# Side-chain changes in a nanobody against a DUF2141 protein

The starting design was a 115-residue nanobody directed at a DUF2141 domain-containing protein from Gallionellaceae. Nothing here was measured: every structure and binding outcome is a prediction.

Target: MASILILLSQNCFADDSSGNLTIQVRGLLHERGQVIANLFREGDDVMQIEKAYLRTQGNISGNQTRLVFQNLKYGKYAVSVFHDGNGNGNLDHNLLSLPAEPLGFSNGFQLGLFSGLPSFEKLQFVFGPGADTIEITVK

Starting nanobody: QVQLVESGGGLVQAGGSLRLSCAASGFKSWLYILYWYRQAPGKEREWVAAILNGLDLTEYADSVKGRFTISRDNAKNTVYLQMNSLKPEDTAVYYCYVQASGDYWGQGTQVTVSA

This is the structural model for those sequences.
Amino acid sequence: MASILILLSQNCFADDSSGNLTIQVRGLLHERGQVIANLFREGDDVMQIEKAYLRTQGNISGNQTRLVFQNLKYGKYAVSVFHDGNGNGNLDHNLLSLPAEPLGFSNGFQLGLFSGLPSFEKLQFVFGPGADTIEITVK
Amino acid sequence: QVQLVESGGGLVQAGGSLRLSCAASGFKSWLYILYWYRQAPGKEREWVAAILNGLDLTEYADSVKGRFTISRDNAKNTVYLQMNSLKPEDTAVYYCYVQASGDYWGQGTQVTVSA
């Protein structure tokens, strides 16, 4: 009797260390294409977006969208987002050429001429039970 | 390997114009910031202008606003600094500097503005 109850209790307490991370994206200027969010772990190079730990995408309604990373372990992460206006799933770039897509970053990082480029340290935030939603403005 | 090569410097009379070029090779990044800096003899290197590729954002030091224009030619992988209404105070070695996945400096090009 006690062993069965203990096993049931262990199953009921599984995975208090995970939850859903919601990314609220604002500042979108049009509804064409999709928004792509790249999730990075500590130690990842956020400049290598093709090597993101997780990626999700969503369609746009009005000037915003909501993206969710489901069943994510609590911890430190960084997020970048871009508006994929042509729907090809990638940032278009080559040597010194323009990416056409608006960009956004977690932790309130705003890319500017003197901010330096994104890094995990600049973008990092703590994801946990009381901190499961972040807002990112694309520009 | 990334290389930045400045060109277009030279000797010009006050009131004249020059266009500097910064050509990049071996460089591939979805995001970069390119800066022009200059260093006059006996002075510290100072920032002149900057361009951020993804946002068409440009900015200038107060001493050059209205006279200098930064621009780029994506097909040639080249960023330009158009320098108009040049003054003797603009005499310096001009450097391009790119911040991308690393920090890269060019060798510099001399600009000399005679009175």

Numbering is sequential along each chain, with no antibody scheme applied. The nanobody sat on a largely hydrophobic surface. In CDR1, Trp30 lay against target Met47, Ile49, Leu103 and Phe105, and Leu31 met target Met47, Leu111, Leu117 and Pro118. Nanobody Ile33, Tyr35, Trp47 and several CDR2 residues gathered around target Leu113 and Phe114.

## L55F

Leu55 in CDR2 only grazed target Leu111 and Lys139. L55F was predicted to leave complex formation unaffected. The ring reached target Pro99 and nanobody Trp30 picked up target Leu95, apparently to little benefit, so Leu55 stayed.

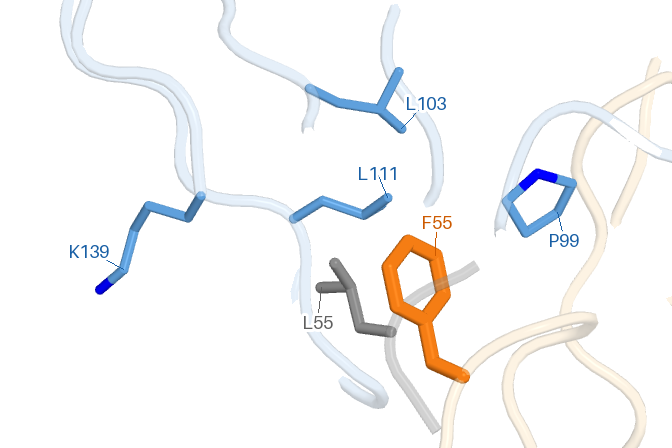
L55F near target Pro99, Leu103, Leu111 and Lys139, with the old side chain gray, the new one orange and target residues blue. These views use one predicted model apiece and draw its polar contacts as dashes; the discussion ignores those that don't recur across predictions.

## G54Y

Gly54 in CDR2 just brushed target Pro99. With G54Y, predicted binding improved greatly, and this mutant became the current lead. Tyrosine lay against target Pro99, Leu103 and Leu111 and hydrogen-bonded to the backbone of Leu103 and Lys139. It probably filled space that glycine left empty, with a ring for the nonpolar side chains and a hydroxyl for exposed backbone.

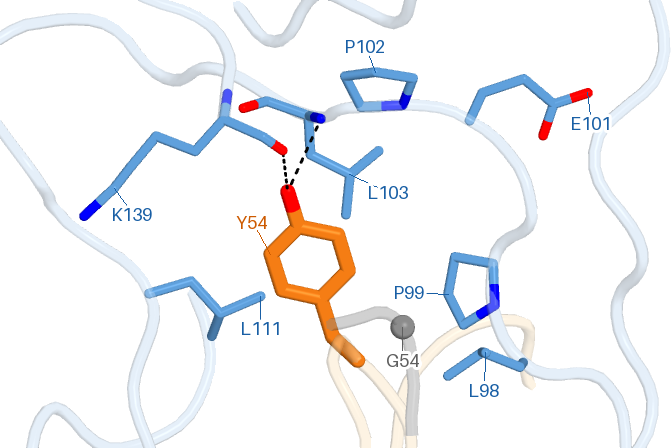
G54Y with target Pro99, Glu101, Leu103, Leu111 and Lys139.

## Y54A

Y54A cut back the tyrosine that had just made those contacts. The mutant was predicted to be a weaker binder than the current lead. Alanine kept only target Leu103 and lost both hydrogen bonds, suggesting that a methyl group was too little to fill the site.

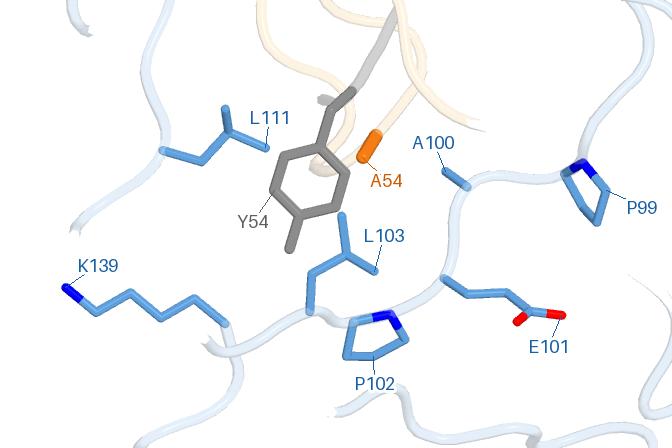
Y54A with target Pro99, Leu103, Leu111 and Lys139.

## Y32F

In the current lead, CDR1 Tyr32 made only glancing contact with target Leu117. The Y32F mutant was predicted to bind less avidly. Phenylalanine rested against target Leu96, so the contacts offered no obvious reason for the drop.

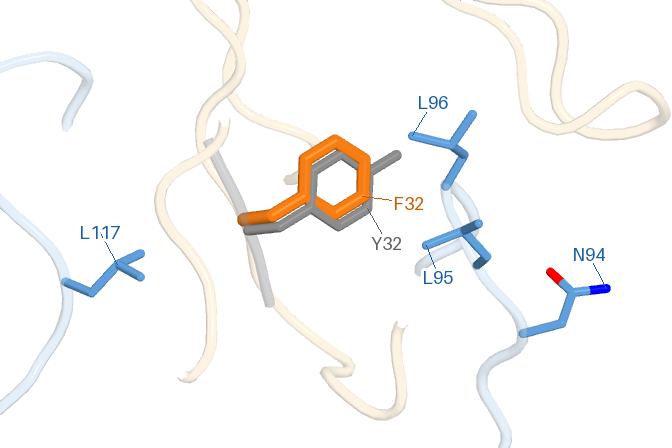
Y32F with target Leu95, Leu96 and Leu117.

## N53W

Asn53 in CDR2 lay against target Pro99. Carrying N53W, the nanobody was impaired in predicted binding. Tryptophan found no lasting partner, and neighboring Tyr54 lost target Leu111 and traded its backbone hydrogen bond with Leu103 for one with Glu101. The bulky ring may have unsettled the loop.

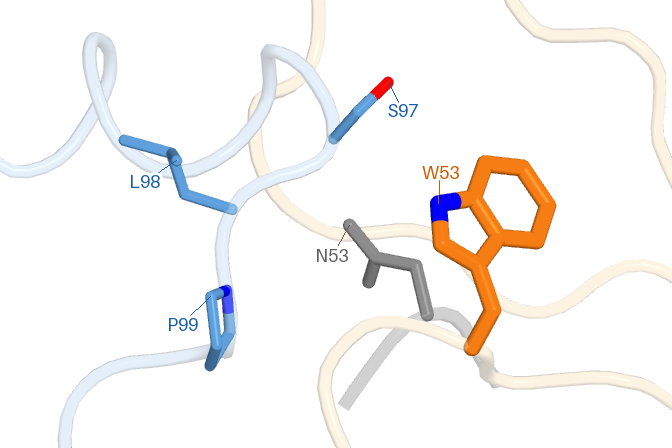
N53W with target Ser97, Leu98 and Pro99.

## Y32R

Y32R put a charge in place of the tyrosine that skimmed target Leu117. It was expected to disfavor complex formation. Arginine held no consistent contact, and nanobody Leu52 came away from target Gly112 and Leu113, which hints at an indirect effect on the fit.

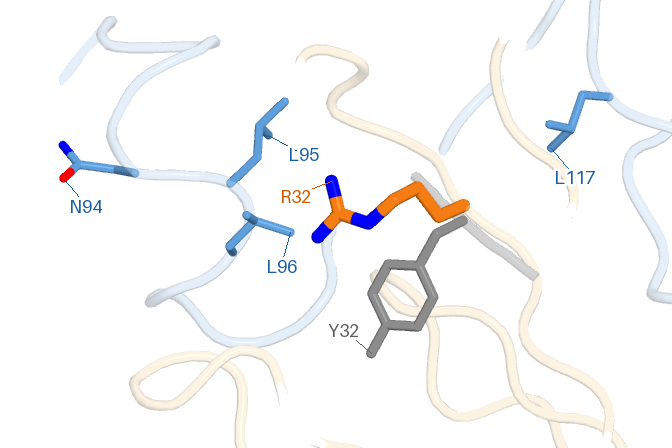
Y32R with target Asn94, Leu95, Leu96 and Leu117.

## Y32T

Y32T replaced the same lightly engaged tyrosine with a small polar residue. Modelled binding suffered, even though threonine touched target Leu95 and hydrogen-bonded to its backbone. With aromatic, charged and small replacements all losing, Tyr32 may have helped shape CDR1 in a way its target contacts did not reveal.

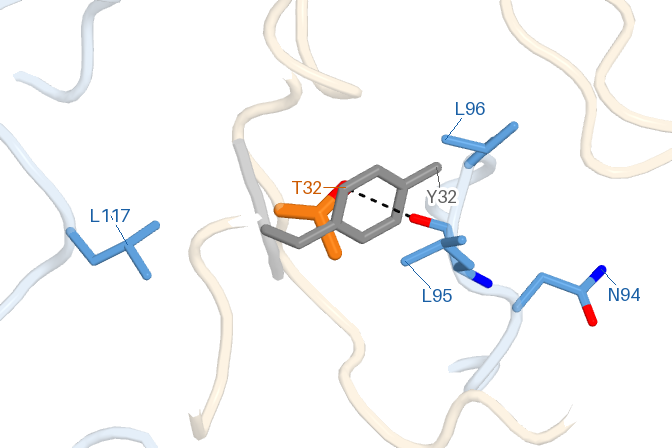
Y32T with target Asn94, Leu95, Leu96 and Leu117.

## W30G

Trp30 in the current lead nestled against target Ile49, Leu91 and Leu103 and hydrogen-bonded to the Met47 backbone. W30G gave a weaker predicted binder. Glycine merely brushed target Asn94, presumably leaving that hydrophobic patch uncovered.

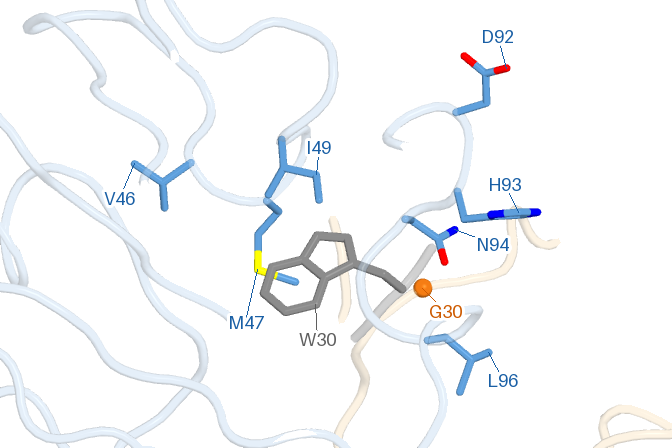
W30G with target Met47, Ile49 and Asn94.

## L31F

Leu31 sat among target Met47, Leu111, Leu117 and Pro118. The L31F mutant was predicted to bind far less avidly than the current lead. No reliable binding arrangement emerged, so its contacts could not be read. A rigid ring may simply have been too large for this site.

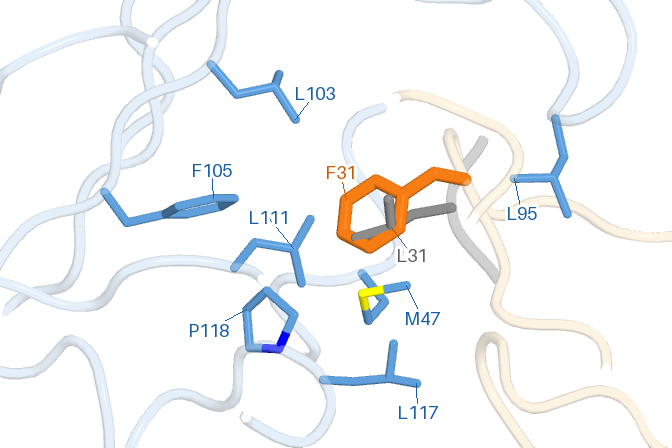
L31F with target Met47, Leu111, Leu117 and Pro118.

## W30Q

W30Q put a polar amide in place of the tryptophan covering target Ile49, Leu91 and Leu103. Predicted binding was severely impaired. Glutamine only skimmed target Ser97 and Leu98. Like glycine, it left the patch, which seems to need a large nonpolar surface.

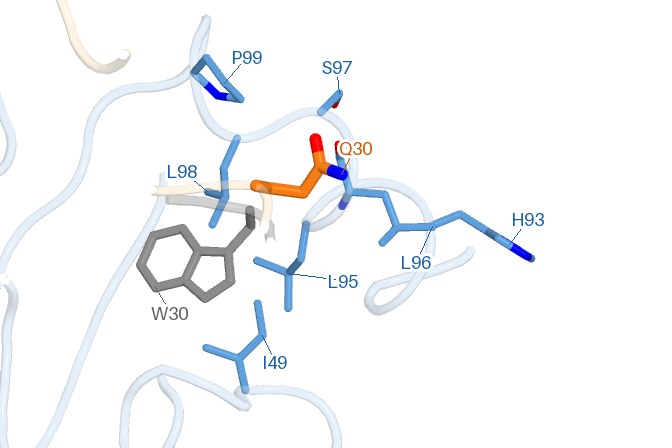
W30Q with target Ile49, Ser97 and Leu98.

## I51F

Ile51 in CDR2 had only marginal contact with target Leu113. I51F was predicted to favor complex formation and joined G54Y in the current lead. Phenylalanine was just as marginal, but the nanobody shifted on the target. Trp30 gained target Phe82, and Tyr35 and Ala50 gained target Phe114, while Tyr54 gave up target Leu111 and its hydrogen bonds to Leu103 and Lys139. The benefit probably came from this reseating.

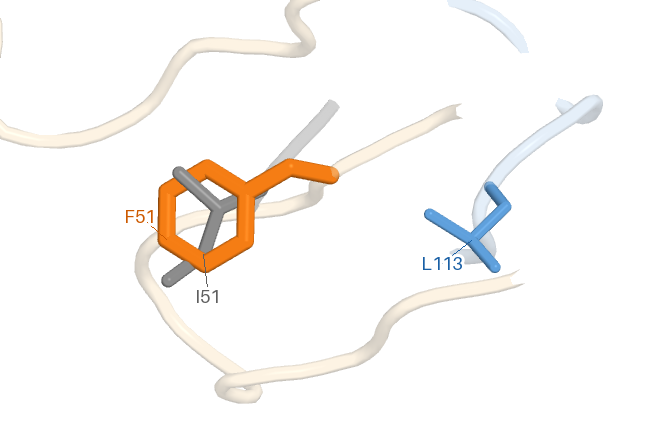
I51F with target Leu113.

## I33W

Ile33 in CDR1 rested on target Leu113, Gly116 and Leu117. With I33W, computed binding suffered. Tryptophan added target Leu111 and backbone hydrogen bonds to Gly112 and Leu113, but nanobody Ala50 lost target Leu113 and Leu52 lost target Leu111. The ring seems to have made its contacts at its neighbors' expense.

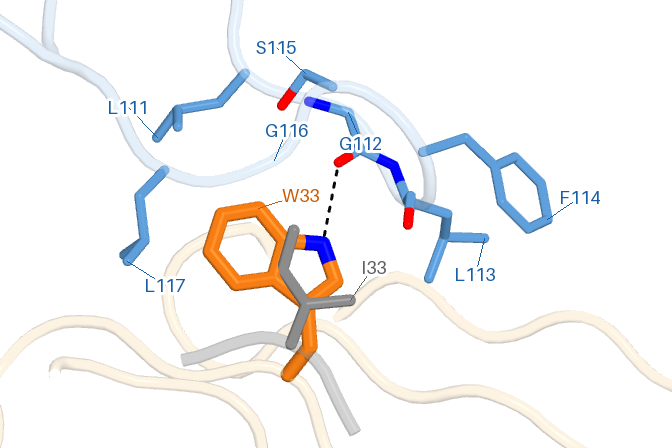
I33W with target Leu111, Gly112, Leu113, Gly116 and Leu117.

## L31V

L31V shortened the leucine lodged among target Met47, Leu111, Leu117 and Pro118. The mutant was predicted to be equivalent to the current lead and was not kept. Valine held only Met47 and Leu117, while nanobody Trp30 regained target Leu103. This site apparently tolerated a smaller aliphatic residue much better than an aromatic one.

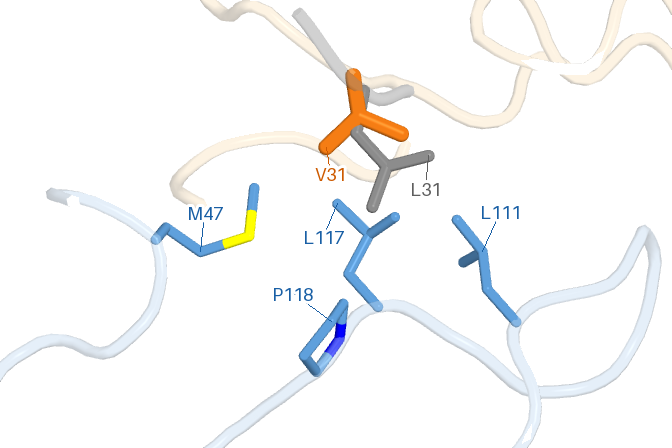
L31V with target Met47, Leu111, Leu117 and Pro118.

## Y35E

Tyr35 in CDR1 touched target Phe114 and hydrogen-bonded to the Leu113 backbone. The Y35E mutant was expected to bind about as well as the current lead. Glutamate kept neither interaction, and nanobody Ala50 also lost target Phe114. Tyr35 stayed, though its contacts may have contributed less than their appearance suggested.

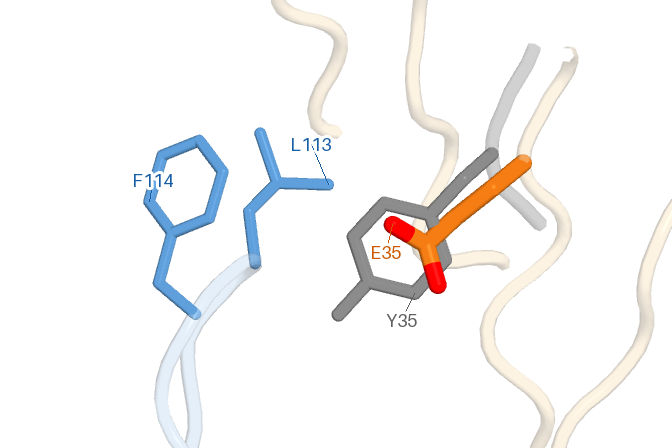
Y35E with target Leu113 and Phe114.

## Y54R

In the shifted lead, Tyr54 met target Leu95, Ala100, Glu101 and Leu103 and hydrogen-bonded to the Glu101 backbone. Carrying Y54R, the nanobody was impaired in predicted binding. Arginine kept Leu103 and formed a salt bridge with Glu101, but the nanobody moved again and its Ala50 lost target Leu113 and Phe114. The charge pair apparently could not replace the ring's broad packing.

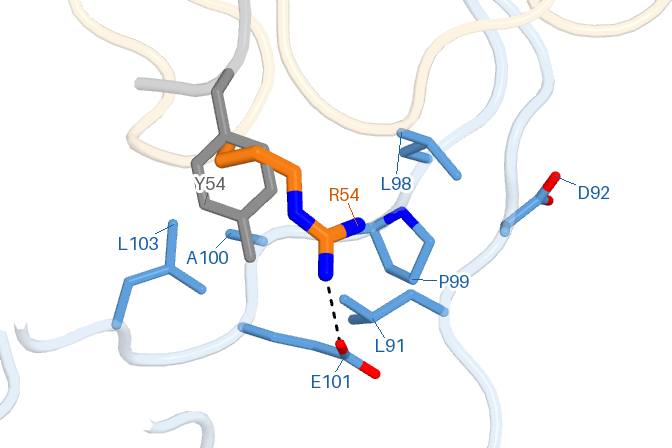
Y54R with target Ala100, Glu101 and Leu103.

## A100M

The nanobody's own Ala100, in CDR3, was only just within reach of target Leu117. A100M left modelled complex formation unaffected and was not kept. Methionine did no more than graze target Met47 and Leu117, probably burying too little to matter.

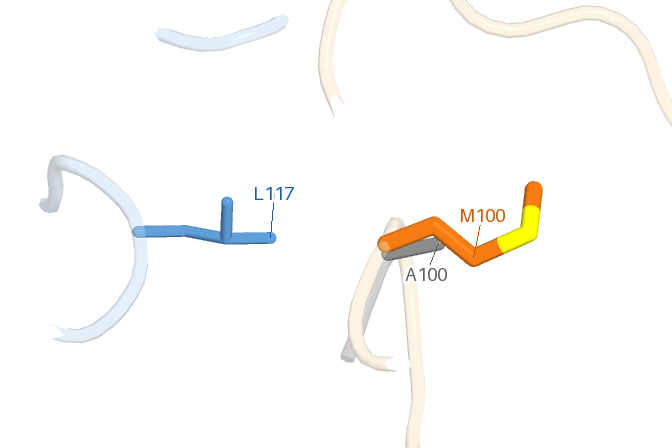
Nanobody A100M with target Leu117.

## A50G

Ala50 in CDR2 sat against target Leu113 and Phe114. With A50G, predicted binding improved, and the change entered the current lead. Glycine only brushed target Leu113, which now met nanobody Glu59 in place of Leu57, and Trp30 regained target Leu103. Removing the methyl may have given the Leu113 loop room to settle.

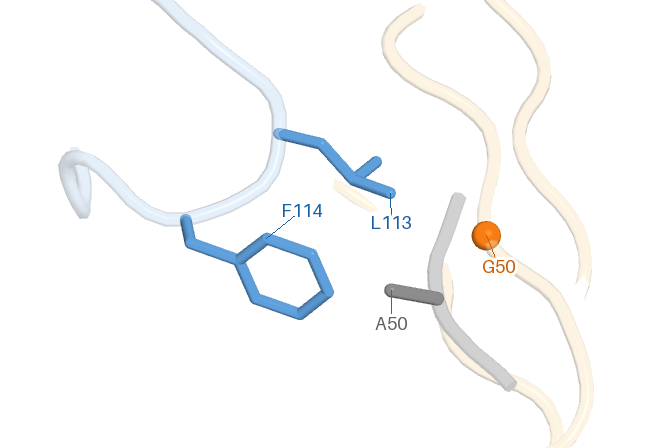
A50G with target Leu113 and Phe114.

## L52W

Leu52 in CDR2 lay along target Leu111 and Gly112. The L52W mutant was predicted to be a far weaker binder than the current lead. Tryptophan extended to target Leu113, Gly116 and Leu117 and hydrogen-bonded to the Gly112 backbone, but nanobody Ile33 lost target Leu113. As with I33W, extra bulk probably crowded an already well-filled region.

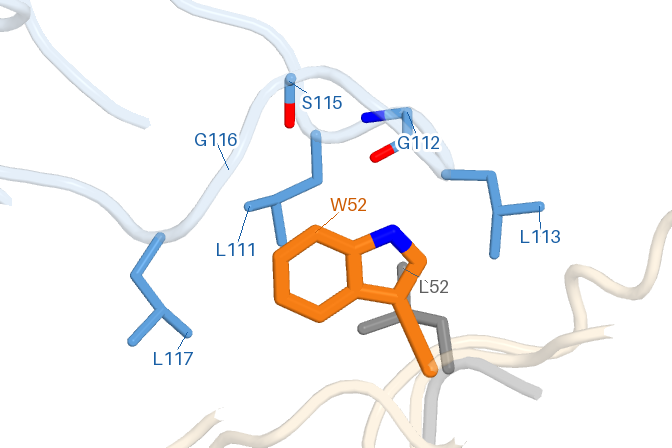
L52W with target Leu111, Gly112, Leu113, Gly116 and Leu117.

## The final design: A50G/I51F/G54Y

The best design carried three changes, all in CDR2. It was predicted to bind far better than the start, with a confidently modelled interface.

Final nanobody: QVQLVESGGGLVQAGGSLRLSCAASGFKSWLYILYWYRQAPGKEREWVAGFLNYLDLTEYADSVKGRFTISRDNAKNTVYLQMNSLKPEDTAVYYCYVQASGDYWGQGTQVTVSA

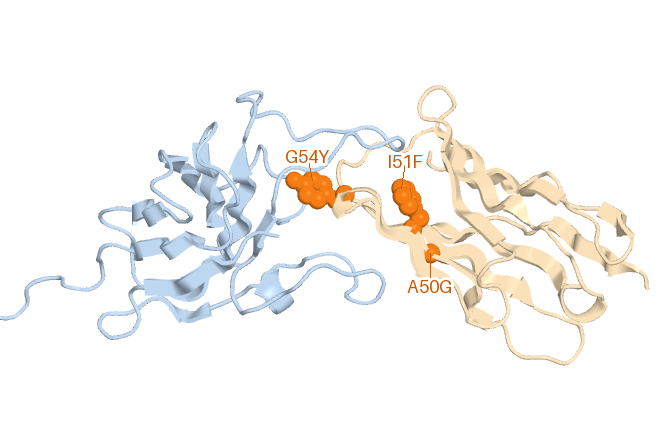
The final complex, with the target pale blue, the nanobody pale orange and the changed side chains as orange spheres.

## What this target wants

The target site was mostly hydrophobic loop residues, plus Leu103 on a strand. The predictions favor two large aromatics on the nanobody: Trp30 against target Met47, Ile49, Leu91 and Leu103, and Tyr54 against target Ala100, Glu101 and Leu103. Each also hydrogen-bonded to target backbone, and every smaller, polar or charged replacement tried did worse.

Along the target loop from Leu111 to Pro118, the predictions favor moderate aliphatic side chains on the nanobody: leucine or valine at 31, isoleucine at 33 and leucine at 52. They also favor glycine at 50, phenylalanine at 51 and the original Tyr32, all probably acting indirectly. Nanobody positions 35, 55 and 100 each tolerated the one change tried.

The changes to avoid, on these predictions, are bulky rings at nanobody positions 31, 33, 52 and 53. Added hydrogen bonds or a salt bridge did not ensure better predicted binding, particularly when neighboring residues lost their hold on the target.